# Mutations in a minibinder against Clostridium kluyveri dUTPase

The starting design was a helical minibinder of 76 residues that laid its first two helices against deoxyuridine 5'-triphosphate nucleotidohydrolase (dUTPase) from Clostridium kluyveri. All structures and binding effects described here were computed, and none was measured.

Target sequence: MELLVKRINKEAILPFYAHEGDAGLDLFSVEEVLIKPMERKLIATGIKIQLPPNTEGQVRPRSGLALAHGITLLNSPGTIDEGYRGEIKVLMINLGQEGFLIKKGMKIAQMVIKPIEQVLIKEVVELKDTERGEGGFGSTGTM

Starting binder sequence: GEEEEEKRVLGKVAFKVLKKIQNDDQMAKHTQVLMAYVEKGKESPEAKEAFRKNFPKDFKELEKEMKELKARLAAQ

Modelled complex:
């Protein structure tokens, strides 16, 4: 399966897996932005994507930025729906005590591509019982 | 002013929590609880309760520091 990527800024860096077996694709800033303490900023990546059918993109923070600087994502994990065709932007917040400068080309997040299940909704009057259904405790089978 | 000082106290505690939850088994859930409180805690009883349940020591520290801050500001 393929992730289709359109670069809408010539300085944008295409997402890629940094190492074999990585779950997430690196996402990069296309802009330079100072994020002051307790400030949030929406950081552009300069790309648009087309997800494979029946998948979602989950945008996750970088643990290194969180640990060292208190930089994380406001909506983690951020979900990108299959039908989304807007620019990928990363909503970042600075929980640290000092300003943090996002530089062009800096890795700011990762995106994991995950399969999704879409179900038909069926309303019922009752659900099928299980041995542990409503009880949570005890079982008639213990003695 | 008061609002800026309150944000600084919140950020200090939130940063401590953020460091603790890195690489834990429930990092996504815990990050979501933290961010909900940072964003909505004053106006959302649900976000406040979720923060208190998941981070009781840090919630107690935050409440203590906020109380002390307000006392200092009232004395000026």
């Amino acid at each position: 399966m393929e992730l289709l990527v359109k670069r809408i800024n010539k300085e944008a860096i295409l997402p890629f897996y940094a190492h074999e077996g990585d779950a997430g694709l690196d996402l990069f800033s296309v802009e330079e932005v100072l994020i002051k303490p307790m400030e949030r900023k929406l950081i552009a990546t300069g790309i648009k994507i087309q997800l494979p059918p029946n998948t979602e993109g989950q945008v996750r923070p970088r643990s290194g930025l969180a640990l060292a600087h208190g930089i994380t994502l406001l909506n983690s994990p951020g979900t990108i729906d299959e039908g989304y065709r807007g620019e990928i932007k990363v909503l970042m917040i600075n929980l640290g005590q000092e300003g943090f400068l996002i530089k062009k080309g800096m890795k700011i997040a990762q995106m994991v591509i995950k399969p999704i299940e879409q179900v038909l909704i069926k309303e019922v009057v009752e659900l099928k019982d299980t041995e542990r259904g409503e009880g949570g405790f005890g079982s008639t089978g213990t003695m | 002013g008061e609002e800026e000082e309150e944000k600084r106290v919140l950020g200090k505690v939130a940063f401590k929590v953020l460091k603790k939850i890195q690489n834990d088994d429930q990092m996504a859930k815990h990050t979501q609880v933290l961010m909900a409180y940072v964003e909505k805690g004053k106006e959302s009883p649900e976000a406040k309760e979720a923060f208190r349940k998941n981070f009781p020591k840090d919630f107690k520290e935050l409440e203590k520091e906020m109380k002390e801050l307000k006392a200092r500001l009232a004395a000026q």

On binder helix 1, Lys7 and Leu10 rested on target Met38, Ala14 on Leu95 and Lys19 on Leu67. Binder Phe15 covered target His69, Gly70, Leu95 and Gly96, while Leu18 met Ala66, Gly70 and Thr72, and Gln22 in the following loop reached Ala66. On binder helix 2, Met35 lay against target Thr72, Leu74 and Leu95, Val38 touched Leu95, and Glu39 formed a salt bridge with Arg40. This design was the initial lead.

## F15L+V38M

F15L+V38M scored far below the current lead and was dropped. Binder Phe15 and Val38 had both contacted target Leu95, and the mutant could not be placed reliably. Leucine may have covered the target loops less well than an aromatic ring, although the longer methionine could also have been responsible.

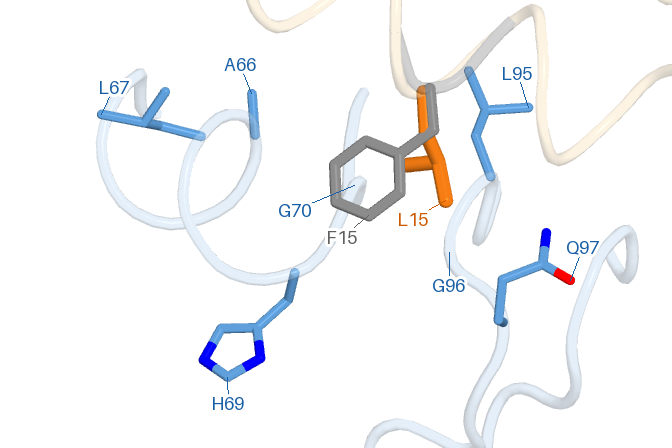
F15L overlaid on the earlier pose near target His69, Gly70, Leu95 and Gly96, with the old side chain gray, the new one orange and target residues blue. Only one of the repeated predictions is pictured each time, with dashes for its possible hydrogen bonds; the text counts only contacts that most of the models share.

## V9I+Y37F

V9I+Y37F was predicted to be harmless but brought no gain, so it was not kept. Neither binder position held a steady target contact before or after, consistent with tolerance of these conservative mutations.

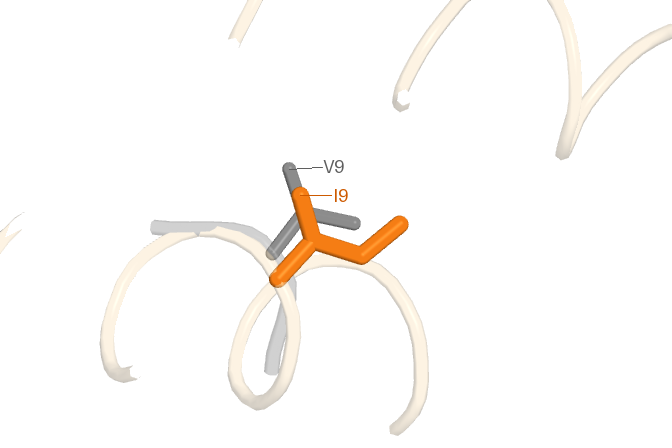
V9I, with no target residue near enough to draw.

## A14V+Q22L

Predicted affinity fell sharply with A14V+Q22L, which was discarded. Binder Ala14 had touched target Leu95 and Gln22 had touched Ala66, but no dependable pose remained. A β-branched valine is less suited to a helix than alanine, though its effect could not be separated from that of replacing the polar glutamine.

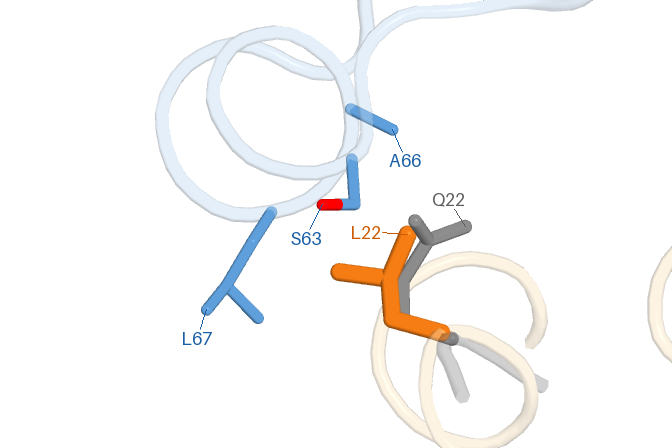
Q22L overlaid on the earlier pose beside target Ser63, Ala66 and Leu67.

## F15T+L18S+V38L

F15T+L18S+V38L was predicted to impair binding severely and was rejected. The binding mode became uncertain. Small polar residues at binder positions 15 and 18 probably removed hydrophobic cover around target Gly70, and the mutation of Val38, beside target Leu95, may have added to the loss.

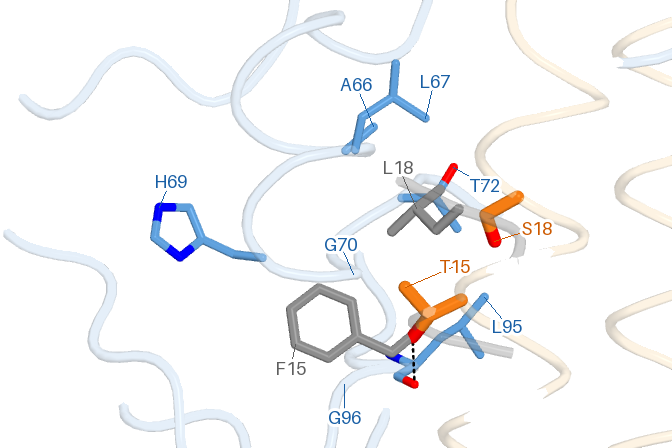
F15T and L18S near target Ala66, His69, Gly70, Thr72 and Leu95.

## L10F+A28Y+E39W

L10F+A28Y+E39W was inferior by the score, and the current lead stood. Binder Leu10 had contacted target Met38, Glu39 had paired with Arg40, and Ala28 had no steady partner. Tryptophan cannot form that salt bridge, but without a trustworthy pose, lost charge and added bulk were both possible causes.

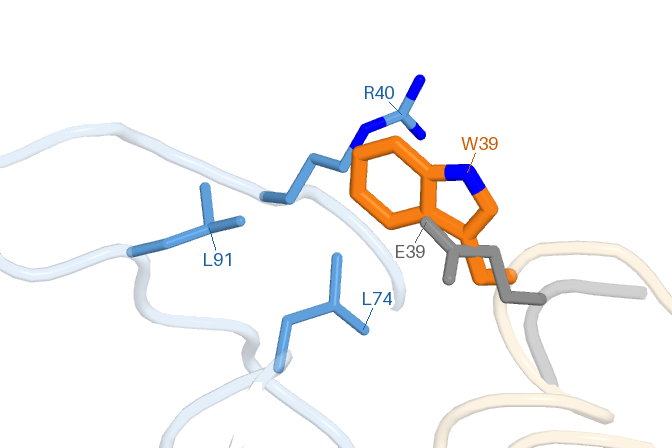
E39W beside target Arg40, Leu74 and Leu91.

## A14W+Q32S

A14W+Q32S scored far below the current lead and was set aside. Binder Ala14 had sat against target Leu95, whereas Gln32 only grazed Ser76. The mutant had no reliable placement, plausibly because the indole was too large for the space at position 14.

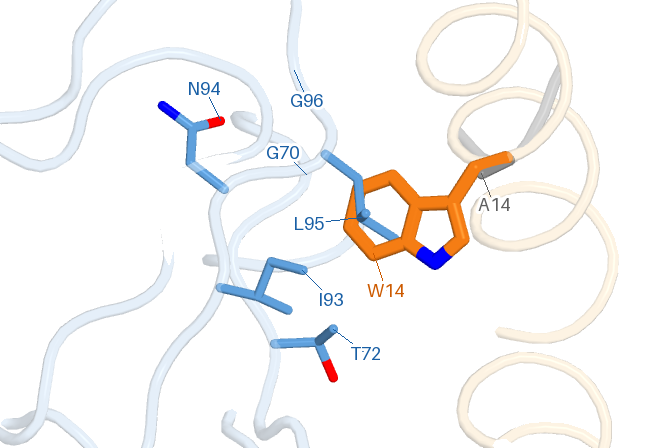
A14W overlaid on the earlier pose among target Gly70, Thr72, Ile93 and Leu95.

## L18F+M35E

L18F+M35E was predicted to be very harmful and was not retained. Binder Leu18 and Met35 had converged on target Thr72, and no convincing complex emerged without them. Glutamate would put a charge beside target Leu74 and Leu95, while phenylalanine might crowd Ala66 and Gly70.

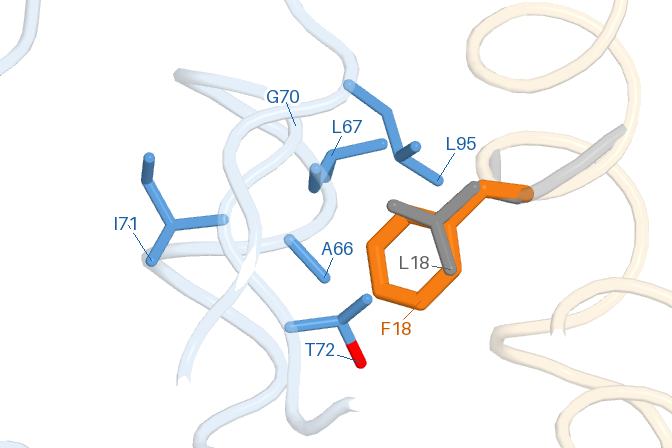
L18F overlaid on the earlier pose near target Ala66, Gly70, Thr72 and Leu95.

## L10M+G11E

With L10M+G11E, predicted affinity fell steeply, leaving the current lead in place. Binder Leu10 had rested on target Met38, and Gly11 had lightly brushed Met38, Leu95 and Gln97. The new pose was unresolved, perhaps because a side chain at position 11 prevented the close approach of helix 1.

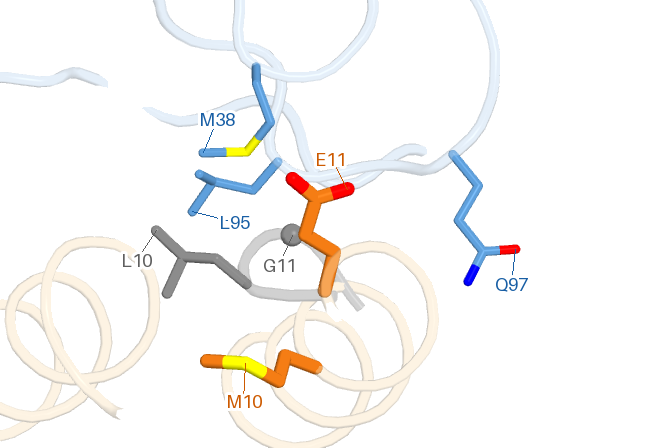
G11E and L10M with target Met38, Leu95 and Gln97.

## R8S+G11Y

R8S+G11Y was far inferior by the score and was dropped. It too lacked a dependable pose. Binder Arg8 had made only marginal contact with target Gln97, so crowding at position 11 was again the likelier explanation, though an untested one.

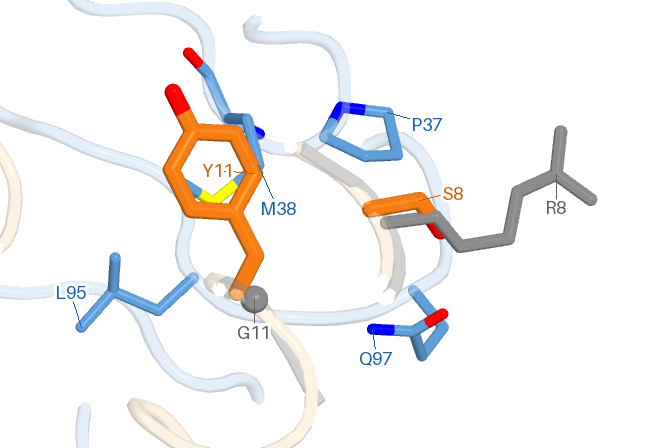
G11Y and R8S overlaid on the earlier pose near target Pro37, Met38, Leu95 and Gln97.

## L18Y+E39D

L18Y+E39D was predicted to impair binding and was discarded. The complex could not be modelled with confidence. Tyrosine may have been too large for the site of binder Leu18 by target Ala66 and Thr72, and the shorter aspartate may have struggled to reach target Arg40.

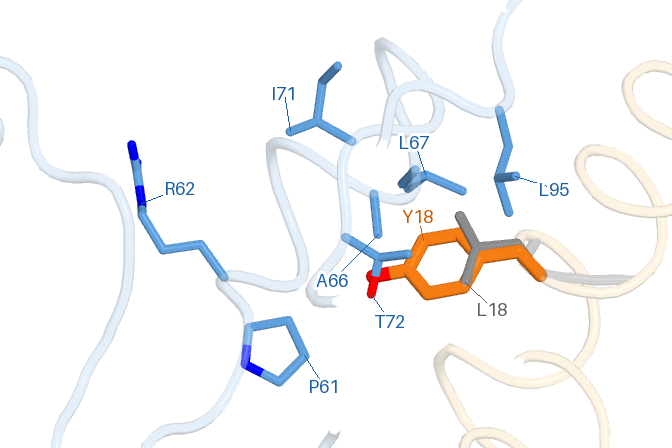
L18Y overlaid on the earlier pose near target Pro61, Ala66, Ile71 and Thr72.

## A14L+T31N

Predicted affinity rose greatly with A14L+T31N, which became the current lead. Binder Leu14 kept alanine's contact with target Leu95. Where binder Thr31 had only grazed target Ser76, Asn31 hydrogen-bonded to the backbone of Leu73, a role suited to its longer reach and amide group.

The pose also shifted. The backbone of binder Arg8 gained a hydrogen bond to target Gln97, Phe15 reached Leu67, and Asp24 formed a salt bridge with Arg60. Meanwhile, binder Met35 left target Thr72, Val38 left Leu95, and Glu39 lost its bridge to Arg40. Neither mutation could be credited alone, but position 14 evidently accepted leucine, which lacks valine's β-branch and tryptophan's bulk.

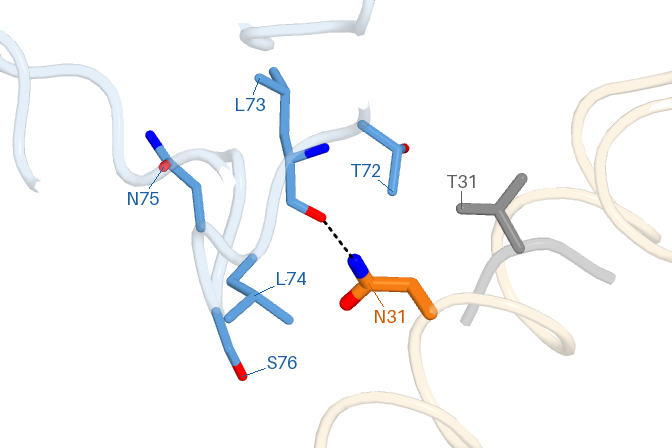
T31N beside target Thr72, Leu73, Leu74, Asn75 and Ser76.

## E6Y+N31T+P45K

E6Y+N31T+P45K scored far below the current lead and was rejected. No reliable pose was found. Binder Glu6 and Pro45 had lacked steady target contacts, which pointed to the loss of Asn31 and its bond to target Leu73, although effects on the binder's fold remained possible.

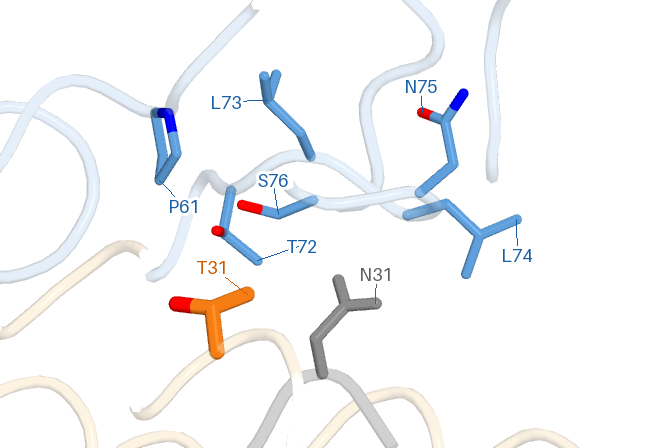
N31T near target Pro61 and the stretch from Thr72 to Ser76.

## E5A+K42M

E5A+K42M was predicted to improve binding, and both mutations were carried forward. Neither binder position 5, in helix 1, nor position 42, in a loop, engaged the target steadily before or after. Binder Leu34 gained contact with target Leu95, but the contacts did not reveal how the mutations acted.

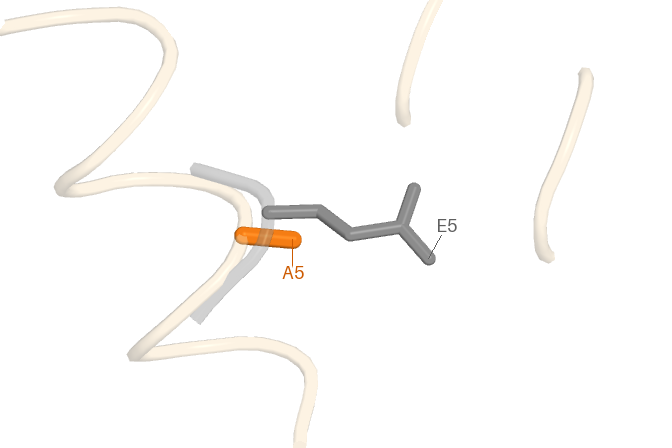
E5A, with no target residue within drawing range.

## K20R+H30L+A47F

K20R+H30L+A47F was superior by the score and became the current lead. Binder His30 had brushed target Leu95, and none of the new side chains held a steady target contact. Elsewhere, binder Leu10 re-established packing on target Met38, as did Leu14 on Leu95, which Leu18 now reached too. The benefit was presumably indirect, perhaps through the packing of the binder's own helices.

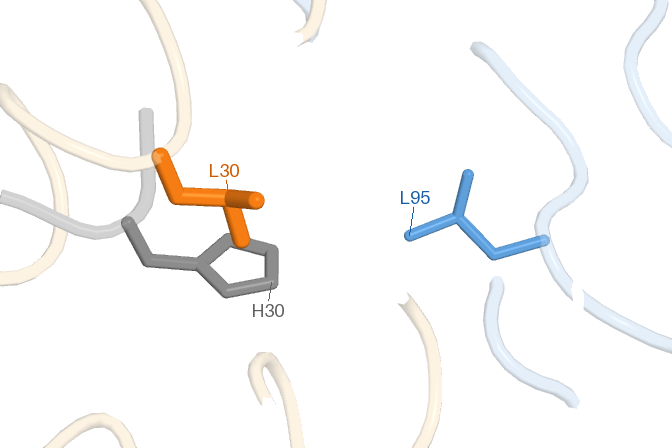
H30L with target Leu95.

## L10M+N31H

L10M+N31H was predicted to be harmful and was not kept. Binder Met10 only skimmed target Met38, where leucine had packed. Binder Asn31 had by now bonded to the backbone of target Leu73, Leu74 and Ser76, whereas His31 bonded to that of Leu74, Asn75 and Ser76 and added packing on Ser76. Either the looser Met38 contact or the lost Leu73 bond could have explained the decline.

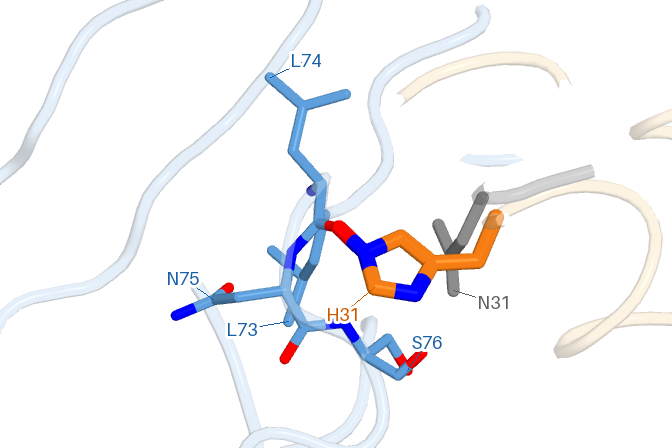
N31H beside target Leu73, Leu74, Asn75 and Ser76.

## A5E+K12R

A5E+K12R scored about level with the current lead, which was retained. Binder Arg12, like the lysine before it, only grazed target Leu95 and Gln97, and position 5 still had no steady contact. Restoring Glu5 at no apparent cost hinted that K42M had mattered more in the earlier pair.

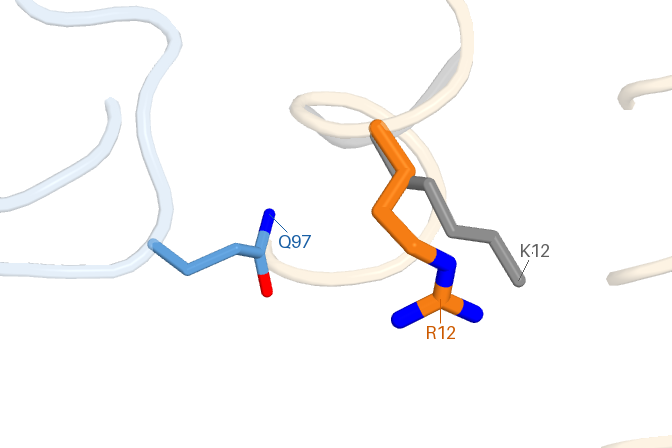
K12R near target Gln97.

## D25E+A28S

Predicted affinity was essentially unchanged by D25E+A28S, and the pair was not adopted. Both mutations were mild ones in binder helix 2, at positions without a steady target contact in either design.

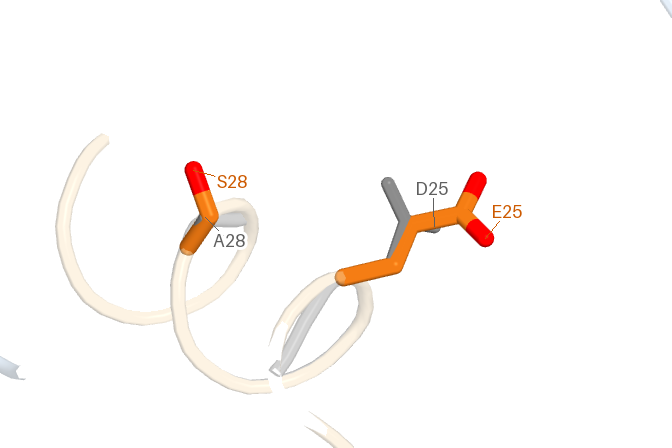
A28S and D25E, with no target residue close enough to show.

## E5A+A14L+K20R+H30L+T31N+K42M+A47F

The best design combined A14L+T31N, E5A+K42M and K20R+H30L+A47F. It scored far above the starting design, and its interface was predicted with confidence.

Final binder sequence: GEEEAEKRVLGKVLFKVLKRIQNDDQMAKLNQVLMAYVEKGMESPEFKEAFRKNFPKDFKELEKEMKELKARLAAQ

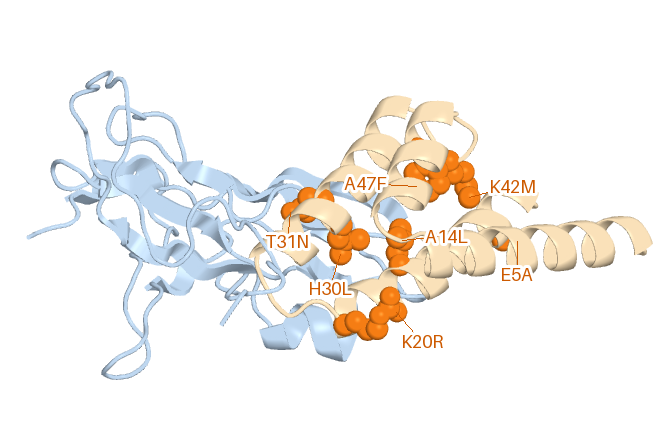
The final complex, with the target pale blue, the binder pale orange and side chains that differ from the start as orange spheres.

The predictions favored hydrophobic cover around target Leu95, supplied by binder Leu14, Phe15, Leu18 and Leu34. Binder Leu34, Met35 and Val38 covered target Leu74, while Lys7, Leu10 and Tyr37 lay against Met38. They also favored asparagine at binder position 31, bonding to the backbone of target Leu73, Leu74 and Ser76. Binder Asp24 paired with target Arg60, and the Arg8 backbone bonded to Gln97.

Because mutations were always combined, the features to avoid were inferred. The predictions disfavored designs that replaced binder Gly11 with a large residue, shrank Phe15, put valine or tryptophan at position 14, put serine or an aromatic ring at 18, charged position 35, or exchanged Leu10 or Asn31. Overall, they favored closely fitted nonpolar side chains beside an amide that could reach the target's backbone.